Scientist: What surface does this nanobody cover on RlpA, a probable endolytic peptidoglycan transglycosylase from an Acidobacteriota bacterium?

The target: MVGIGLVLSATIPTVYAAQQVAGHPSVLDTQIGDATLYAARFEGRKTASGLIFEGDKAMAAHRTYPFGTVVRVTYLRNRRSVTVVIVDRGPYGKNRQEGAIIDLSPVAAKRLGMLRVGQARVKLEVLAWGNGKYLN

The starting nanobody: QVQLQESGGGLVQAGGSLRLSCAASGSISSFVSMGWYRQAPGKQRELVAVIIAEIALYADSVKGRFTISRDNAKNTVYLQMDSLRPEDTAVYYCNARSWRDPNVTYWGQGTQVTVSS

In silico complex, binder last:
Amino acid sequence: MVGIGLVLSATIPTVYAAQQVAGHPSVLDTQIGDATLYAARFEGRKTASGLIFEGDKAMAAHRTYPFGTVVRVTYLRNRRSVTVVIVDRGPYGKNRQEGAIIDLSPVAAKRLGMLRVGQARVKLEVLAWGNGKYLN
Amino acid sequence: QVQLQESGGGLVQAGGSLRLSCAASGSISSFVSMGWYRQAPGKQRELVAVIIAEIALYADSVKGRFTISRDNAKNTVYLQMDSLRPEDTAVYYCNARSWRDPNVTYWGQGTQVTVSS
């Protein structure tokens, strides 16, 4: 046996790669807008879902997605992605007025490579809707 | 085609510990979430703990005392319950959603946990 370069099936069309993964999640909704970063003062505070905010977990705030919704966030500039869970409401105020659609925990922002800039143009893809009732 | 089987329930004295297990069967190779709900007599079913996209979430009443974990290779979720109290007495139900059918929720048949004072 030889690891033949033809397994450079990396040239296998993207269609094949998308089709070979059984259980690949369907994208249920898509939004484009800005992501911003949770402020450090929120660490340990109760979020709108009733869950405690932990900046080292991939938690996020969104104005309308049900709590527990699983979202893939892609930073459009560098194409990096992170999967987050919606646990809170927001962003509001000036950030909303300037186009923010999601607040990200520090760990999620770090994984995207946006921690230093603090605000980034992102695509959101809903992978699974939450039940909306986490802890009320 | 998903079947969930809970185990590890029983009778324990207050202050004690139990570990619940929930194994999923069938063809599902991954789940978007797995977790635990409980229902005491005369009460509504309530969330205890769940793992969604590798993030553990807990009800306030159990945080610090219960720990949820998941073995993705076995599609099994565990609930380590420490410092048990009589008010933790309930039937505990395993819950799961798969990436393949995320709108479909699977439930186990439940396992009784009784905490004596």

Colleague: A largely hydrophobic patch of strands and loops, including target L51, V70, V85, L127 and Y134, with charged E54 and K57 alongside. Both chains are numbered sequentially, without an antibody scheme. Every structure and binding verdict here comes from computation rather than experiment.

Scientist: The starting design is our template. Binder I55, in CDR2, rests against target K57, A58 and V85. Would I55Y be predicted to bind more strongly or more weakly?

Colleague: More weakly, so I55 stays. No reliable pose emerges, and the ring may simply be too large here.

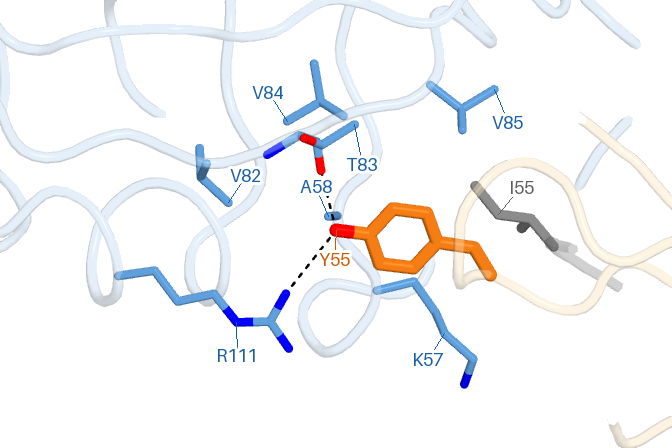
I55Y near target K57, A58 and V85, with the old side chain gray, the new one orange and target residues blue. Each close-up shows one of several predicted models, with close polar atoms joined by dashes; some don't hold up in repeat predictions, and the text doesn't count them.

Scientist: Binder T105, in CDR3, has no consistent contact. Is T105E expected to outperform the template?

Colleague: It is, and it becomes the template. The pose shifts, and E105 hydrogen-bonds to target N131 and forms a salt bridge with K133, so complementary charge probably helps. Binder R97 also meets target N131, and the backbone of binder A56 bonds to target K57.

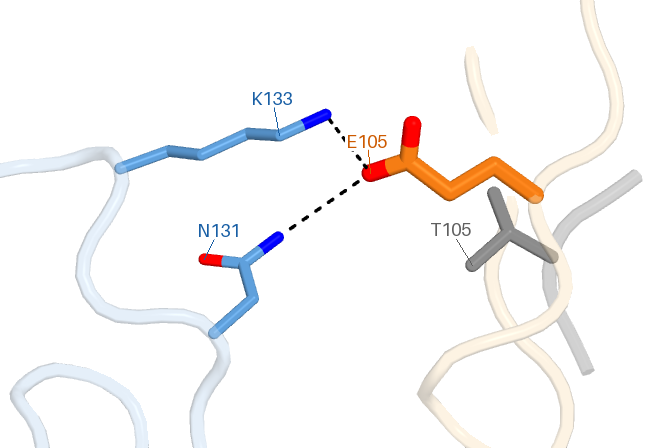
T105E with target N131 and K133.

Scientist: Next come S29L and I55V. Binder S29, in CDR1, has no lasting contact, while I55 touches target K57, A58, V84 and V85. Is this a stronger binder in the model?

Colleague: Yes, and both carry forward. L29 makes no stable contact, V55 keeps target A58 and V85, and binder L57 gains target V87, though the new A56 and R97 contacts lapse and binder W99 leaves target V70. Valine may fit more easily, but neither mutation is isolated.

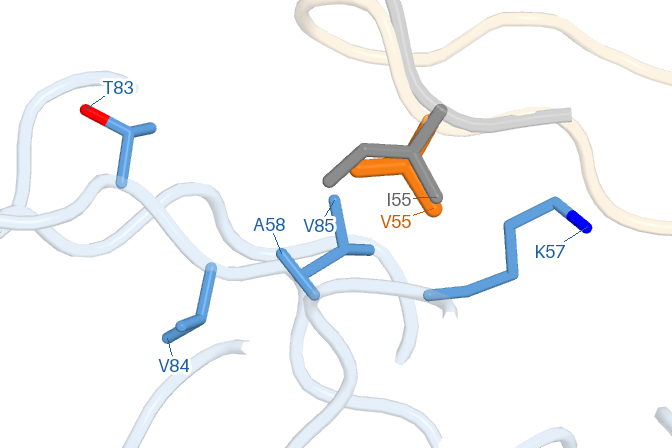
I55V with target K57, A58, V84 and V85.

Scientist: Binder L57, in CDR2, lies against target L51, M59 and V87. Would L57Y count as maturing predicted affinity?

Colleague: No, it erodes it badly, and L57 stays. The nanobody adopts a different pose, with Y57 bonding to the backbone of target F67 and touching N131. The original hydrophobic cluster probably cannot accommodate tyrosine.

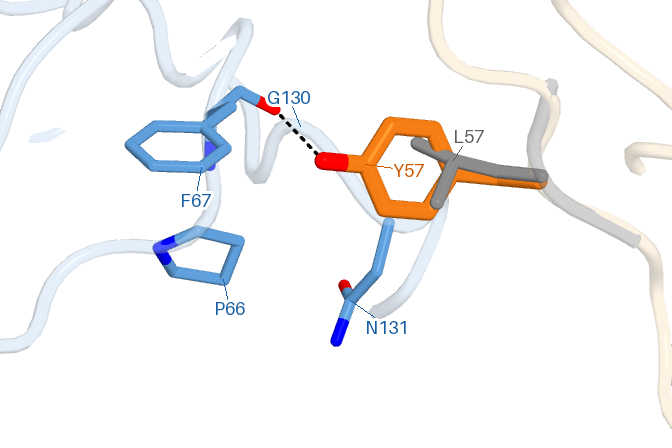
L57Y with target F67 and N131, the old binder overlaid on the new pose.

Scientist: Binder A53, also in CDR2, touches target V70. Is A53Y deleterious to modelled binding?

Colleague: No, it is highly advantageous and joins the template. Y53 covers target V70 and T83, while binder R97 regains target N131. The ring likely buries strand surface that alanine cannot reach.

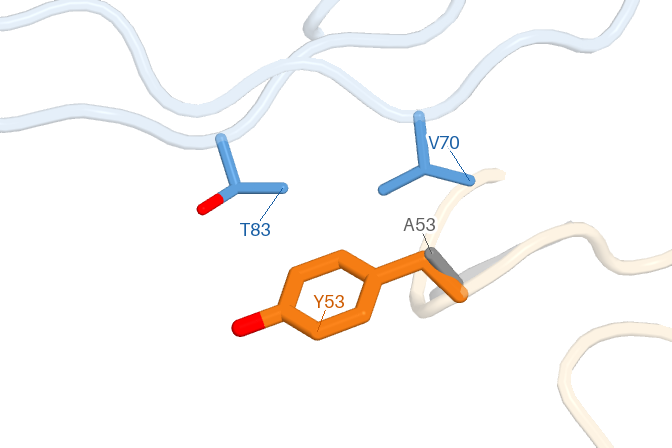
A53Y with target V70 and T83.

Scientist: Binder S30, in CDR1, grazes target V21 and A22, and V50, in CDR2, contacts target Y134. With S30N and V50M, is predicted binding stronger or weaker?

Colleague: Much weaker, so neither is kept. N30 only brushes target Q20, and M50 loses Y134. Binder L47 also loses target Y134, and binder L57 loses target M59. Methionine may disrupt that packing, though the two effects cannot be separated.

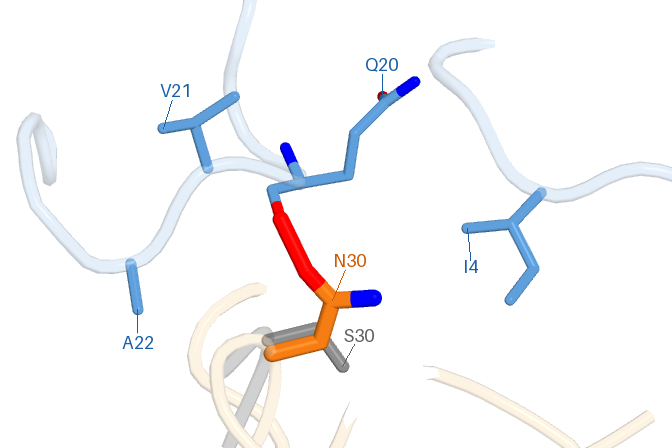
S30N with target Q20, V21 and A22.

Scientist: Binder L29 skims target A22, while R97, in CDR3, bonds to the backbone of target W129 and touches N131. Does L29D with R97G outperform the template in the predictions?

Colleague: It is on par, and the template stands. Neither new residue holds a contact, but binder P102 settles against target W129, perhaps compensating.

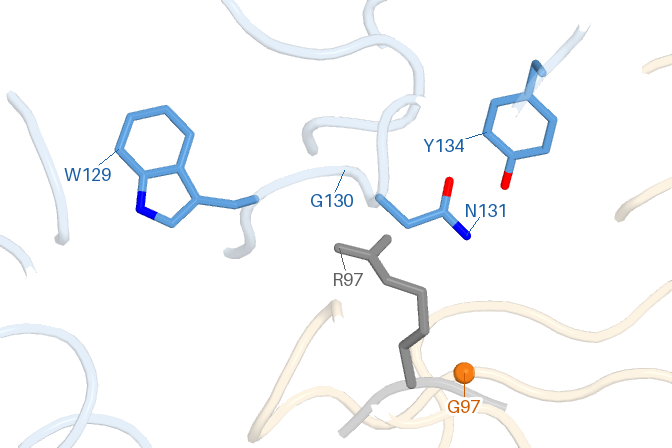
R97G with target W129, N131 and Y134.

Scientist: From those same contacts, is L29S with R97N computed to be a stronger binder?

Colleague: No, about equivalent, so nothing changes. S29 has no regular partner, N97 just grazes target N131, and binder P102 again meets target W129. Both original side chains appear dispensable.

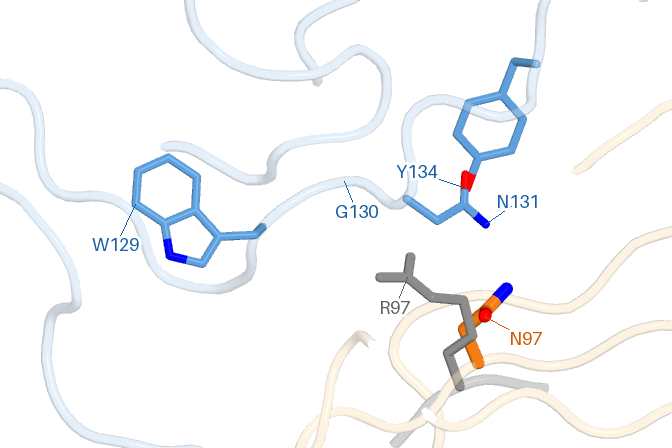
R97N with target W129, N131 and Y134.

Scientist: In the template, binder P102, in CDR3, lightly touches target A128 and W129. Would P102F mature the expected affinity?

Colleague: No, it lowers it, and proline stays. F102 does pack against target W129, so the contacts don't explain the loss. Proline may help shape the loop.

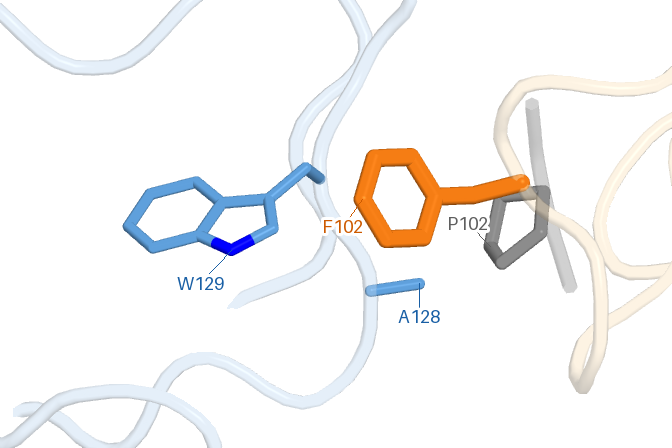
P102F with target A128 and W129.

Scientist: Back to binder S30, at the fringe of target V21 and A22. Is S30T predicted to be deleterious?

Colleague: No, it is neutral and is not adopted. T30 makes no persistent contact, suggesting that serine's light touch contributes little.

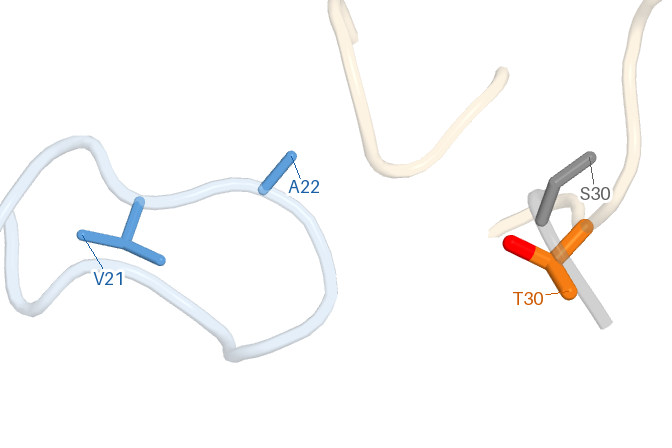
S30T with target V21 and A22.

Scientist: S30Y with R97H alters that same fringe, plus the arginine's contacts with target W129 and N131. Stronger or weaker in the model?

Colleague: Weaker, and both are dropped. Y30 leans on target A22, H97 bonds to target N131, and binder P102 meets target W129. These contacts don't account for the decline, and neither mutation can be singled out.

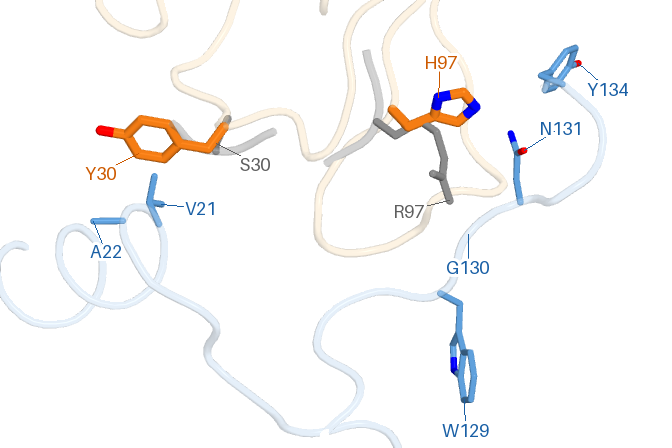
S30Y and R97H with target V21, A22, W129 and N131.

Scientist: Binder A56, in CDR2, sits in slight contact with target E54, K57 and M59. Is A56R expected to beat the template?

Colleague: It falls far short, so alanine stays. R56 only brushes target E54, without a salt bridge. Its positive charge may be unwelcome beside target K57.

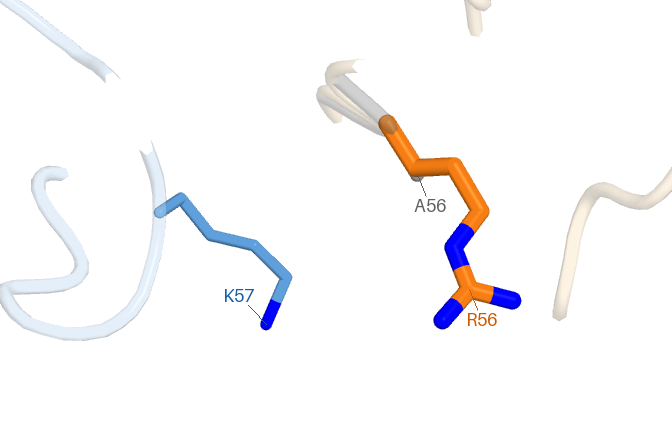
A56R with target K57.

Scientist: Binder Y58, in CDR2, grazes target L51, I52 and E54. Is Y58R a stronger binder by prediction?

Colleague: Yes, and it becomes the template. R58 forms a salt bridge with target E54 and a backbone-to-backbone hydrogen bond with target I52. Binder K63 trades target E54 for the backbone of G44, binder A56 regains its bond to target K57, and binder W99 loses target P25. Arginine seems well placed to pair with the acid while the main chains meet.

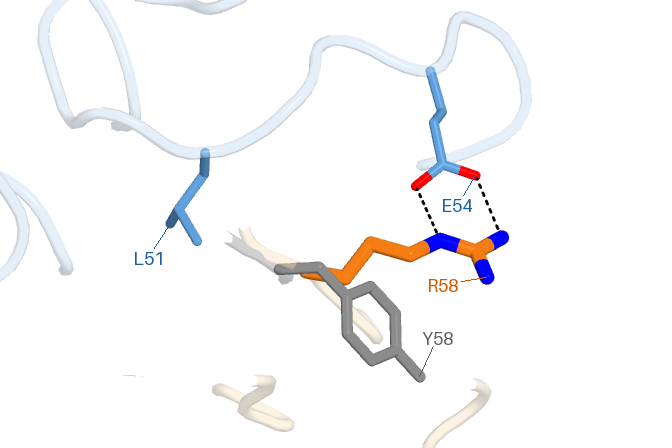
Y58R with target L51 and E54.

Scientist: Binder A56 now bonds through its backbone to target K57. Would A56Q mature the computed affinity?

Colleague: No, it stays flat, and alanine remains. Q56 rests against target K57 in place of that bond. Tolerating glutamine suggests that arginine's problem is charge more than length, although the templates differ.

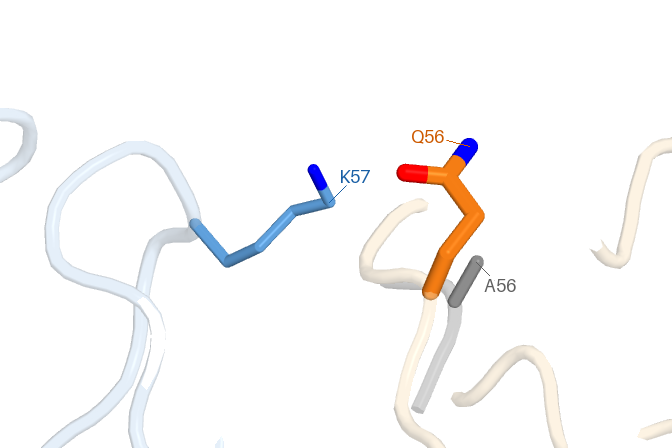
A56Q with target K57.

Scientist: Binder I52, in CDR2, nestles against target V85 and Y134. Is I52T deleterious to predicted binding?

Colleague: Severely, so I52 stays. The model finds no dependable pose. Smaller, polar threonine probably gives up central hydrophobic packing.

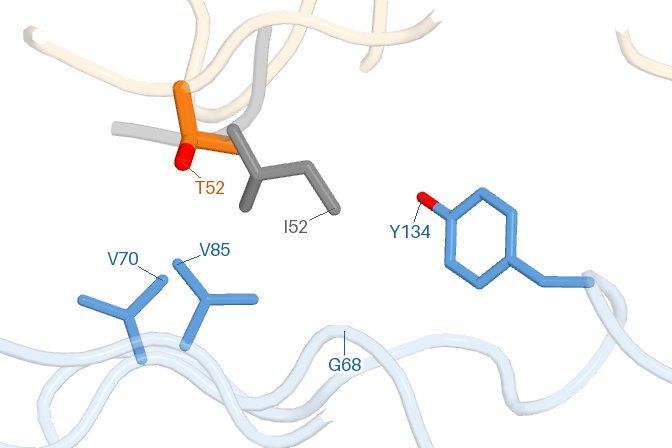
I52T with target G68, V70, V85 and Y134, the variant overlaid on the earlier design's pose.

Scientist: Which design is best overall?

Colleague: The one carrying S29L, A53Y, I55V, Y58R and T105E. It has a confidently modelled interface and is predicted to bind far better than the start.

Its sequence: QVQLQESGGGLVQAGGSLRLSCAASGSILSFVSMGWYRQAPGKQRELVAVIIYEVALRADSVKGRFTISRDNAKNTVYLQMDSLRPEDTAVYYCNARSWRDPNVEYWGQGTQVTVSS

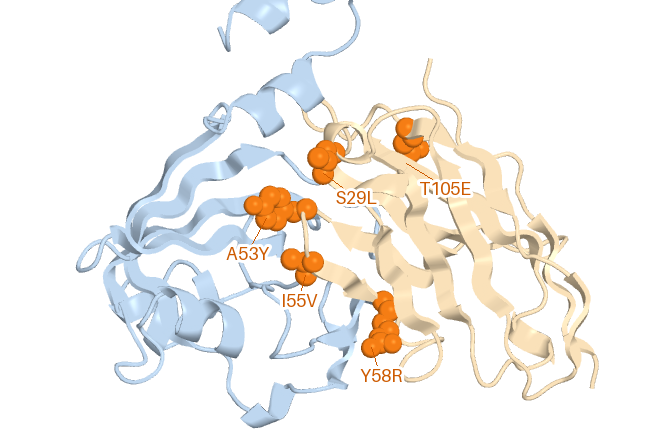
The final complex, target pale blue and binder pale orange, with side chains that differ from the start as orange spheres.

Scientist: So what does this target want from a binder?

Colleague: The predictions favor an interface centered on CDR2. They want aliphatic binder residues I52, V55 and L57 against target V85, Y134, A58, L51, M59 and V87, a tyrosine at 53 over target V70 and T83, and an arginine at 58 facing target E54. Framework L47 adds packing on target L51 and Y134, and CDR3's W99 covers target Y16, L127 and A128. Glutamate at binder 105 is favored, though its contacts are not evident in the final interface, and so is proline over phenylalanine at 102. Binder positions 29 and 97 look permissive.

The predictions argue against tyrosine at binder 55 or 57, threonine at 52, arginine at 56 and, less certainly, methionine at 50.